The nanobody covers a stretch of β-strands and neighboring loops on glutamine synthetase adenylyltransferase from the Pseudomonas syringae group. This surface mixes hydrophobic patches with threonines and positively charged arginines.

Target sequence: MAMLISAHLLAAPPRPSADLATCTRSATLLACNDVHGNSYSVATAGSTTWLKGYEVLDKRRWAQTNSRYGQLTFFTGLASDGEAWAGTVQRVGWTTITRVSSSSGTRSKITCSRLNGCR

Starting nanobody: QVQLVESGGGLVRPGGSLRLSCAASGSGFAFYSMGWYRQAPGKQRELVARINTFGNTDYADSVKGRFTISRDNAKNAVYLQMNSLKPEDTAVYYCNADSELLLGREYWGQGTQVTVSS

Residues are numbered sequentially along each chain, without an antibody numbering scheme. Each candidate makes one replacement in the current lead, initially the starting nanobody, and is compared with it. All structures and outcomes come from computational predictions of the interface, not from measurements.

## Candidate 1: G104Y

Binder G104, in CDR3, makes a backbone hydrogen bond to target T96. With tyrosine here, computed binding goes down sharply. The new side chain hydrogen-bonds to target N66 and touches T73 and V89, but the T96 bond disappears and binder L103 loses contact with N66. The ring probably unseats the loop.

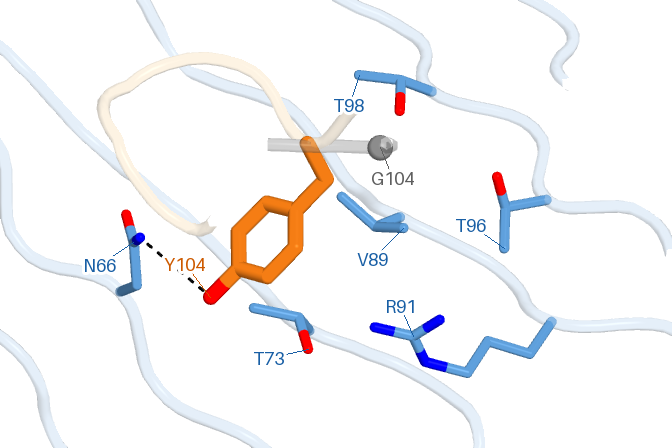
G104Y near target N66, T73, V89 and T96, with the old side chain gray, the new one orange and target residues blue. These views use one predicted model apiece and draw its polar contacts as dashes; a bond that most other predictions lack is treated as absent in the text.

## Candidate 2: F54Q

In CDR2, binder F54 nestles against target residues A27 to L30 and V42 to T44. Glutamine is predicted to destabilize the complex greatly, and no reliable binding arrangement emerges. A flexible, polar side chain apparently cannot stand in for the broad aromatic face.

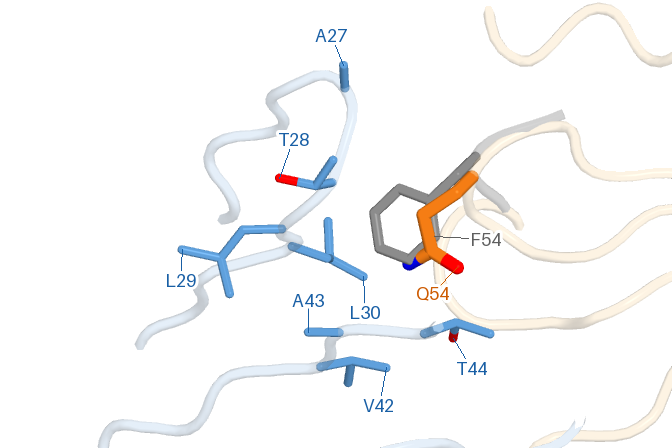
F54Q laid onto the earlier design's pose, beside target A27 to L30 and V42 to T44.

## Candidate 3: G104P

Proline takes the place of binder G104, whose backbone bonds to target T96. Computed binding falls steeply, and the nanobody cannot be placed with confidence. Proline lacks an amide hydrogen and restricts backbone angles, either of which could disrupt this part of CDR3.

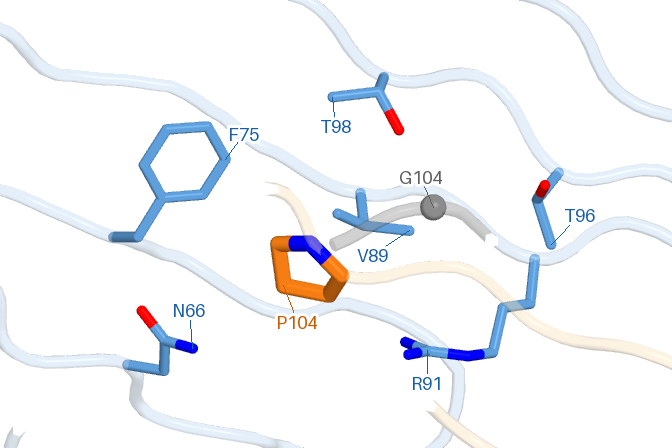
G104P among target N66, V89, R91 and T96.

## Candidate 4: L101F

Binder L101, in CDR3, rests on target P16 and Y40. Phenylalanine lowers computed binding. It keeps both partners and reaches target V42 and L51, while binder S27 loses its packing against target D19. The extra bulk may compromise the fit elsewhere.

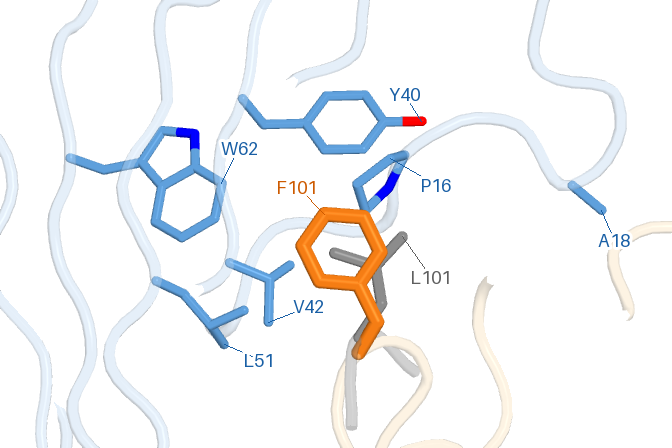
L101F with target P16, Y40, V42 and L51.

## Candidate 5: L103F

Binder L103 lies in CDR3 against target N66, F75 and V89. The prediction for phenylalanine is a much less stable complex, with no dependable pose. The site may lack room for a rigid aromatic ring.

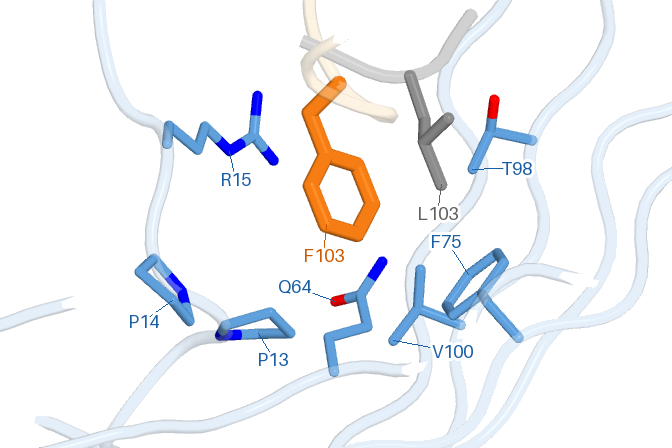
L103F near target R15, Q64, F75 and T98.

## Candidate 6: L103P

The same leucine, touching target N66, F75 and V89, now becomes proline. Computed binding goes up, and L103P is carried forward in the current lead. Proline retains the N66 and F75 contacts and adds none, so the gain may come from a compact residue holding CDR3 in a suitable shape.

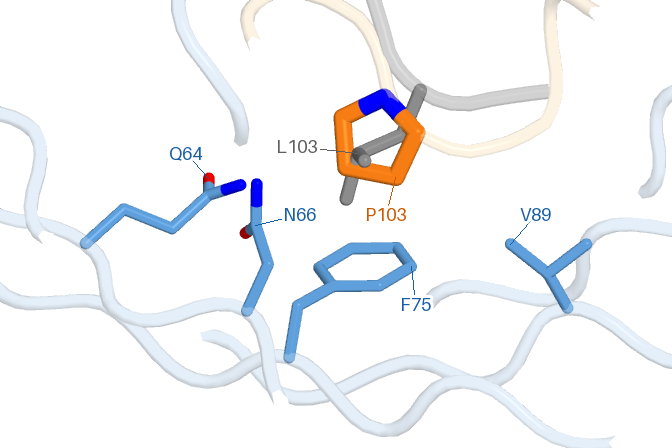
L103P beside target Q64, N66, F75 and V89.

## Candidate 7: A30W

Binder A30, in CDR1, only grazes target R25 and L30 in the current lead. Tryptophan is predicted to destabilize the complex severely. It presses against target C23, R25 and L30, but binder F31 loses contact with C23, and binder E100 and G109 lose hydrogen bonds to target T49 and R114. Accommodating the ring probably shifts the nanobody.

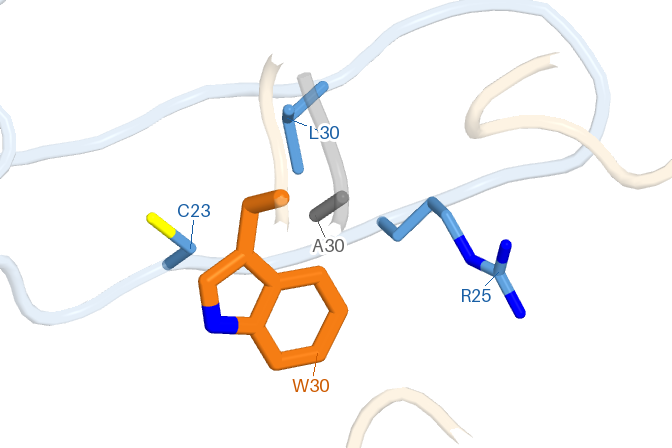
A30W against target C23, R25 and L30.

## Candidate 8: S27P

Binder S27, also in CDR1, touches and hydrogen-bonds to target D19. Proline sends computed binding far down. It merely brushes target S17 and A18, and other contacts rearrange: binder F31 loses target C23, and binder L101 trades target Y40 for L51. Both the missing hydroxyl and a constrained backbone could contribute.

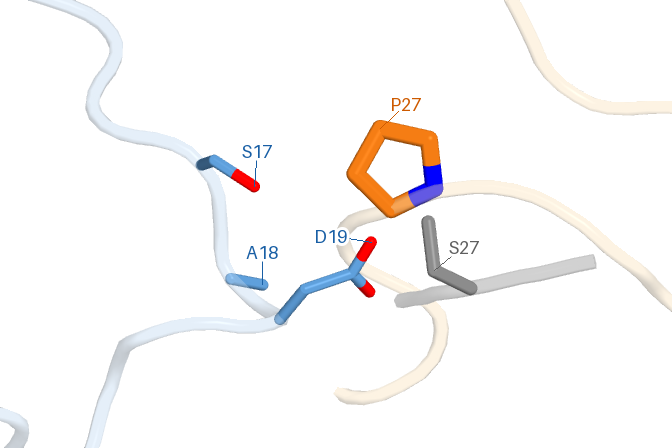
S27P near target S17, A18 and D19.

## Candidate 9: L102F

In CDR3, binder L102 leans on target R15. Phenylalanine is predicted to destabilize the complex. The ring keeps that contact and adds target P16, so the contacts alone do not explain the loss.

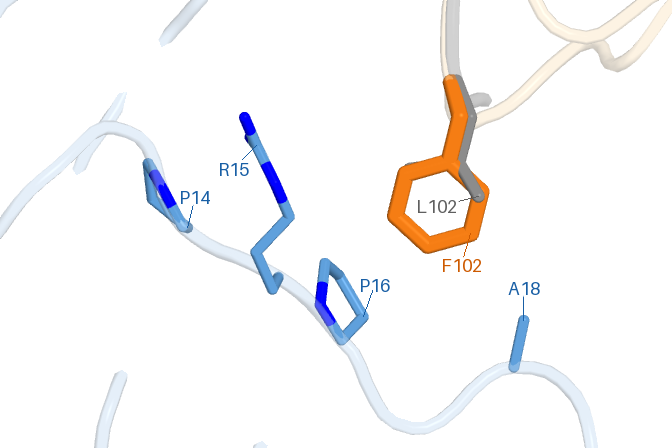
L102F alongside target P14, R15, P16 and A18.

## Candidate 10: T53I

Binder T53, in CDR2, hydrogen-bonds to target R25 through both backbone and side chain. Isoleucine raises computed binding, and T53I joins L103P in the current lead. The backbone bond survives, and the new side chain meets target V42. Elsewhere, binder Y107 gains target C118, while binder F31 loses target C23 and binder E100 loses its backbone bond to target N66. Isoleucine keeps threonine's β-branching, and its hydrophobic contact plausibly outweighs the lost hydroxyl.

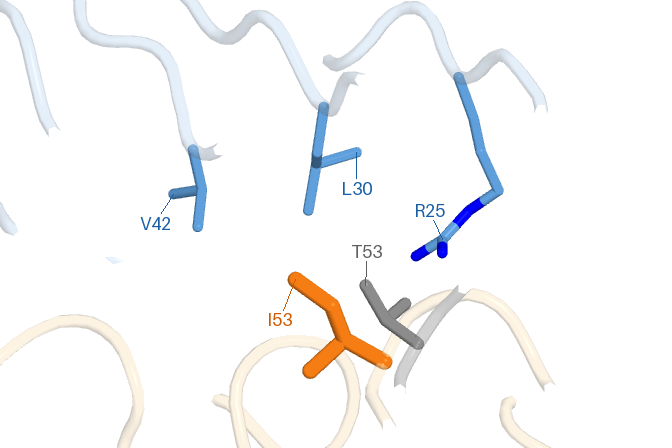
T53I with target R25, L30 and V42.

## Candidate 11: D98E

Binder D98, in CDR3, forms salt bridges with target R68 and R91. Lengthening it to glutamate leaves computed binding about the same, so aspartate stays. Only the R91 bridge remains, and binder L102 picks up target P13. Keeping a negative charge near R91 may be sufficient.

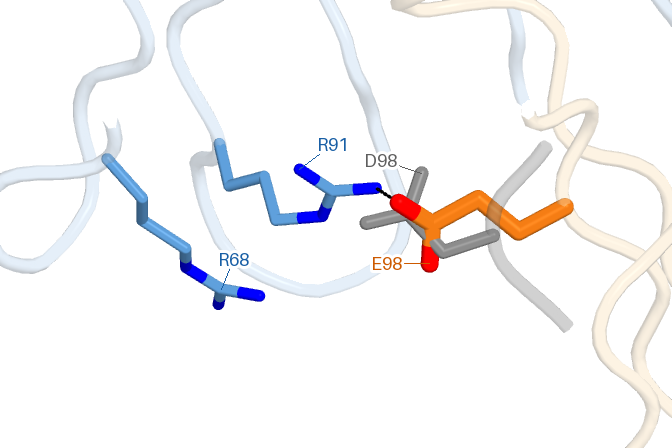
D98E near target R68 and R91.

## Candidate 12: G104L

In the current lead, binder G104 lightly touches target V89, T96, T98 and C112. Leucine brings a large drop in computed binding. It contacts V89, but binder P103 separates from target F75, and new contacts by binder S27 and R105 do not compensate. Together with tyrosine and proline, this suggests that the loop depends on glycine's small size or backbone freedom.

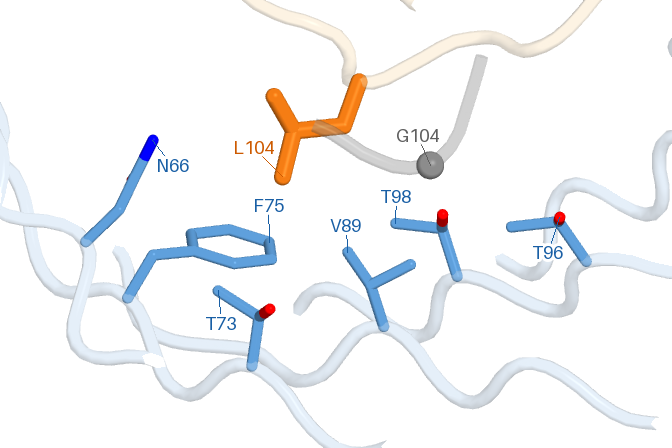
G104L among target F75, V89, T96 and T98.

## Candidate 13: E100L

Binder E100, in CDR3, hydrogen-bonds to target T49. With leucine, computed binding goes down. The residue gains packing against target V42 and a backbone bond to N66, but gives up the T49 bond. The polar interaction appears to be worth more here.

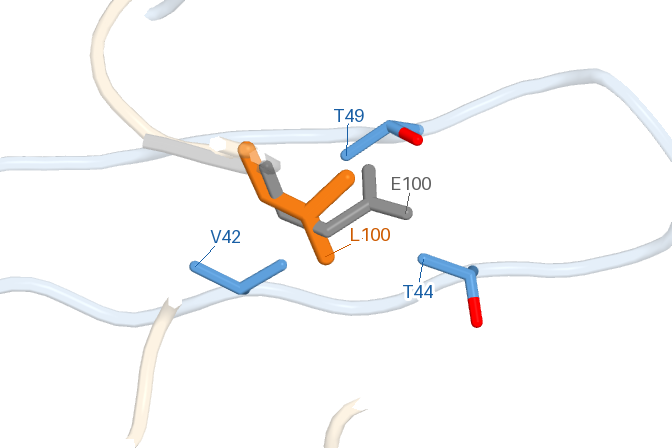
E100L beside target V42, T44 and T49.

## Candidate 14: F54W

Binder F54 now covers target A27 to L30, A43 and T44. Tryptophan makes little difference to predicted stability and is not adopted. It occupies much the same patch, exchanging L30 for V42 and hydrogen-bonding to the backbone of target T28 and V42. Set beside the glutamine result, this points to a large aromatic surface as the important feature.

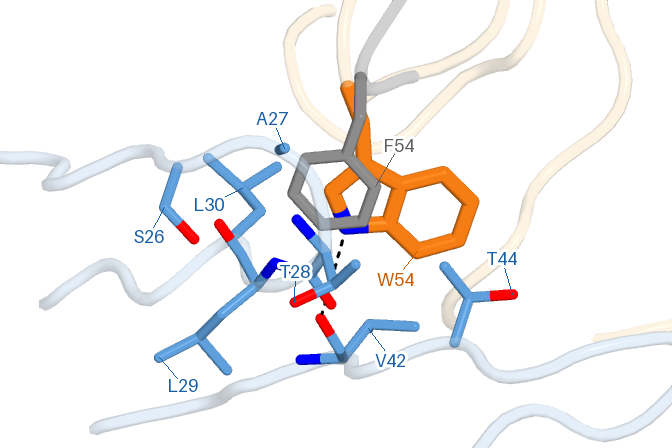
F54W with target A27, T28, L29, V42 and T44.

## Candidate 15: A30S

Serine replaces binder A30, at the fringe of target R25 and L30. Computed binding holds roughly steady, and alanine is retained. Serine makes the same faint contacts, although binder Y107 loses target C118. A small hydroxyl seems easy to accommodate.

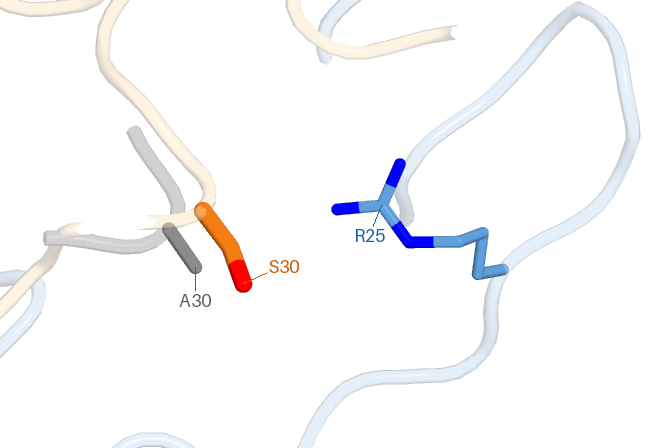
A30S next to target R25.

## Candidate 16: L102H

Binder L102, lying against target R15, becomes histidine. This replacement is predicted to destabilize the complex strongly. Histidine leaves R15 and only skims target T65 and S67, suggesting a changed binding arrangement. Since phenylalanine also fares worse than leucine, an aliphatic side chain may fit better than a flat ring.

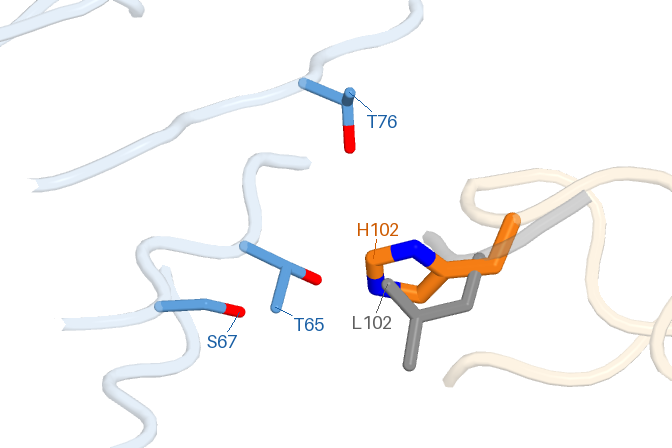
L102H near target T65, S67 and T76, with the old binder laid onto the new pose.

## Candidate 17: S27T

Binder S27 has only marginal contact with target D19 in the current lead. Threonine leaves computed binding essentially unchanged, and serine stays. The new residue settles against target A18. Unlike proline, it preserves a hydroxyl and the backbone amide hydrogen, which may explain the tolerance.

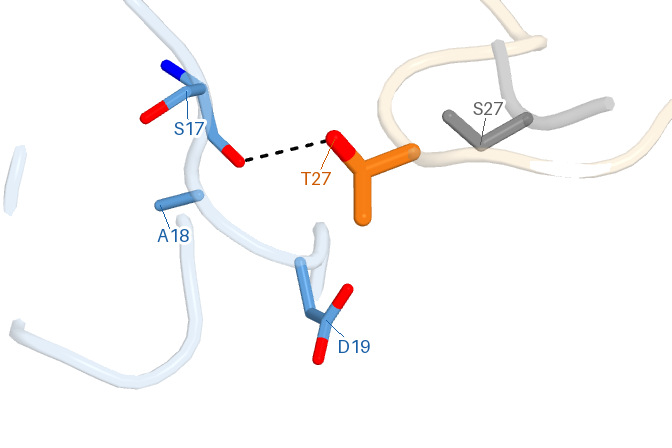
S27T beside target S17, A18 and D19.

## Candidate 18: A30V

Binder A30, just within reach of target R25 and L30, becomes valine. Predicted stability is about the same, so the current lead stands. Valine contacts L30 more fully, binder S27 bonds to the backbone of target P16, and binder L102 reaches target P13. The position seems to have room for modest growth, though not for tryptophan.

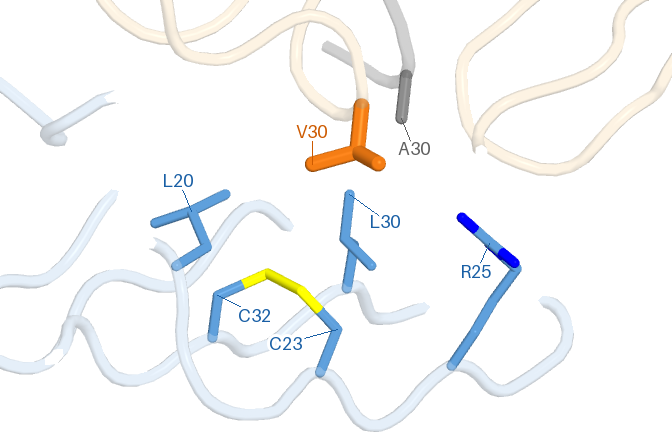
A30V among target C23, R25, L30 and C32.

## The resulting design and its target

The best design carries T53I+L103P. Its computed binding is far above that of the starting nanobody, and its interface is predicted with confidence.

Final sequence: QVQLVESGGGLVRPGGSLRLSCAASGSGFAFYSMGWYRQAPGKQRELVARINIFGNTDYADSVKGRFTISRDNAKNAVYLQMNSLKPEDTAVYYCNADSELLPGREYWGQGTQVTVSS

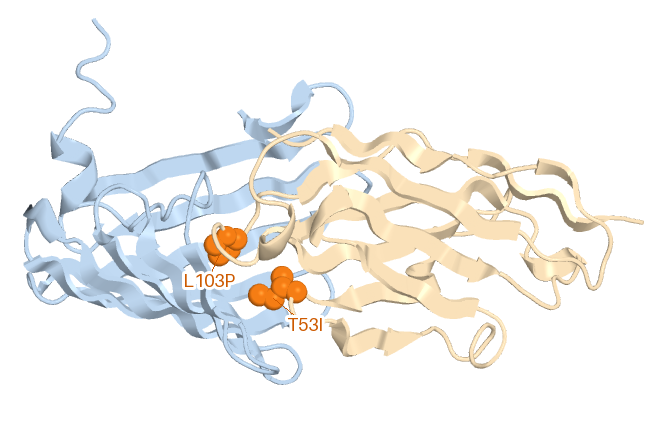
The whole final complex, with the target pale blue, the binder pale orange and the side chains of I53 and P103 as orange spheres.

The predictions favor hydrophobic coverage of the target patch around L30 and V42. Binder F31 lies there, together with isoleucine at 53 and a large aromatic residue, phenylalanine or tryptophan, at 54. In CDR3, they favor leucines at 101 and 102 against target P16, Y40 and R15, a compact proline at 103 against target N66 and F75, and glycine at 104.

Acidic residues supply the polar contacts: aspartate or glutamate at binder position 98 pairs with target R91, and binder E100 bonds to target T49. Binder E106 also pairs with R91, and framework residues R45, Y94 and W108 gather around target W94, although these binder positions, like F31, are untested.

Small residues suit binder positions 27 and 30. The predictions argue against proline at 27, tryptophan at 30, glutamine at 54, leucine at 100, aromatic rings at 101 to 103, and replacing G104. A larger side chain often adds local contacts while computed binding falls, so each replacement is best judged across the whole interface.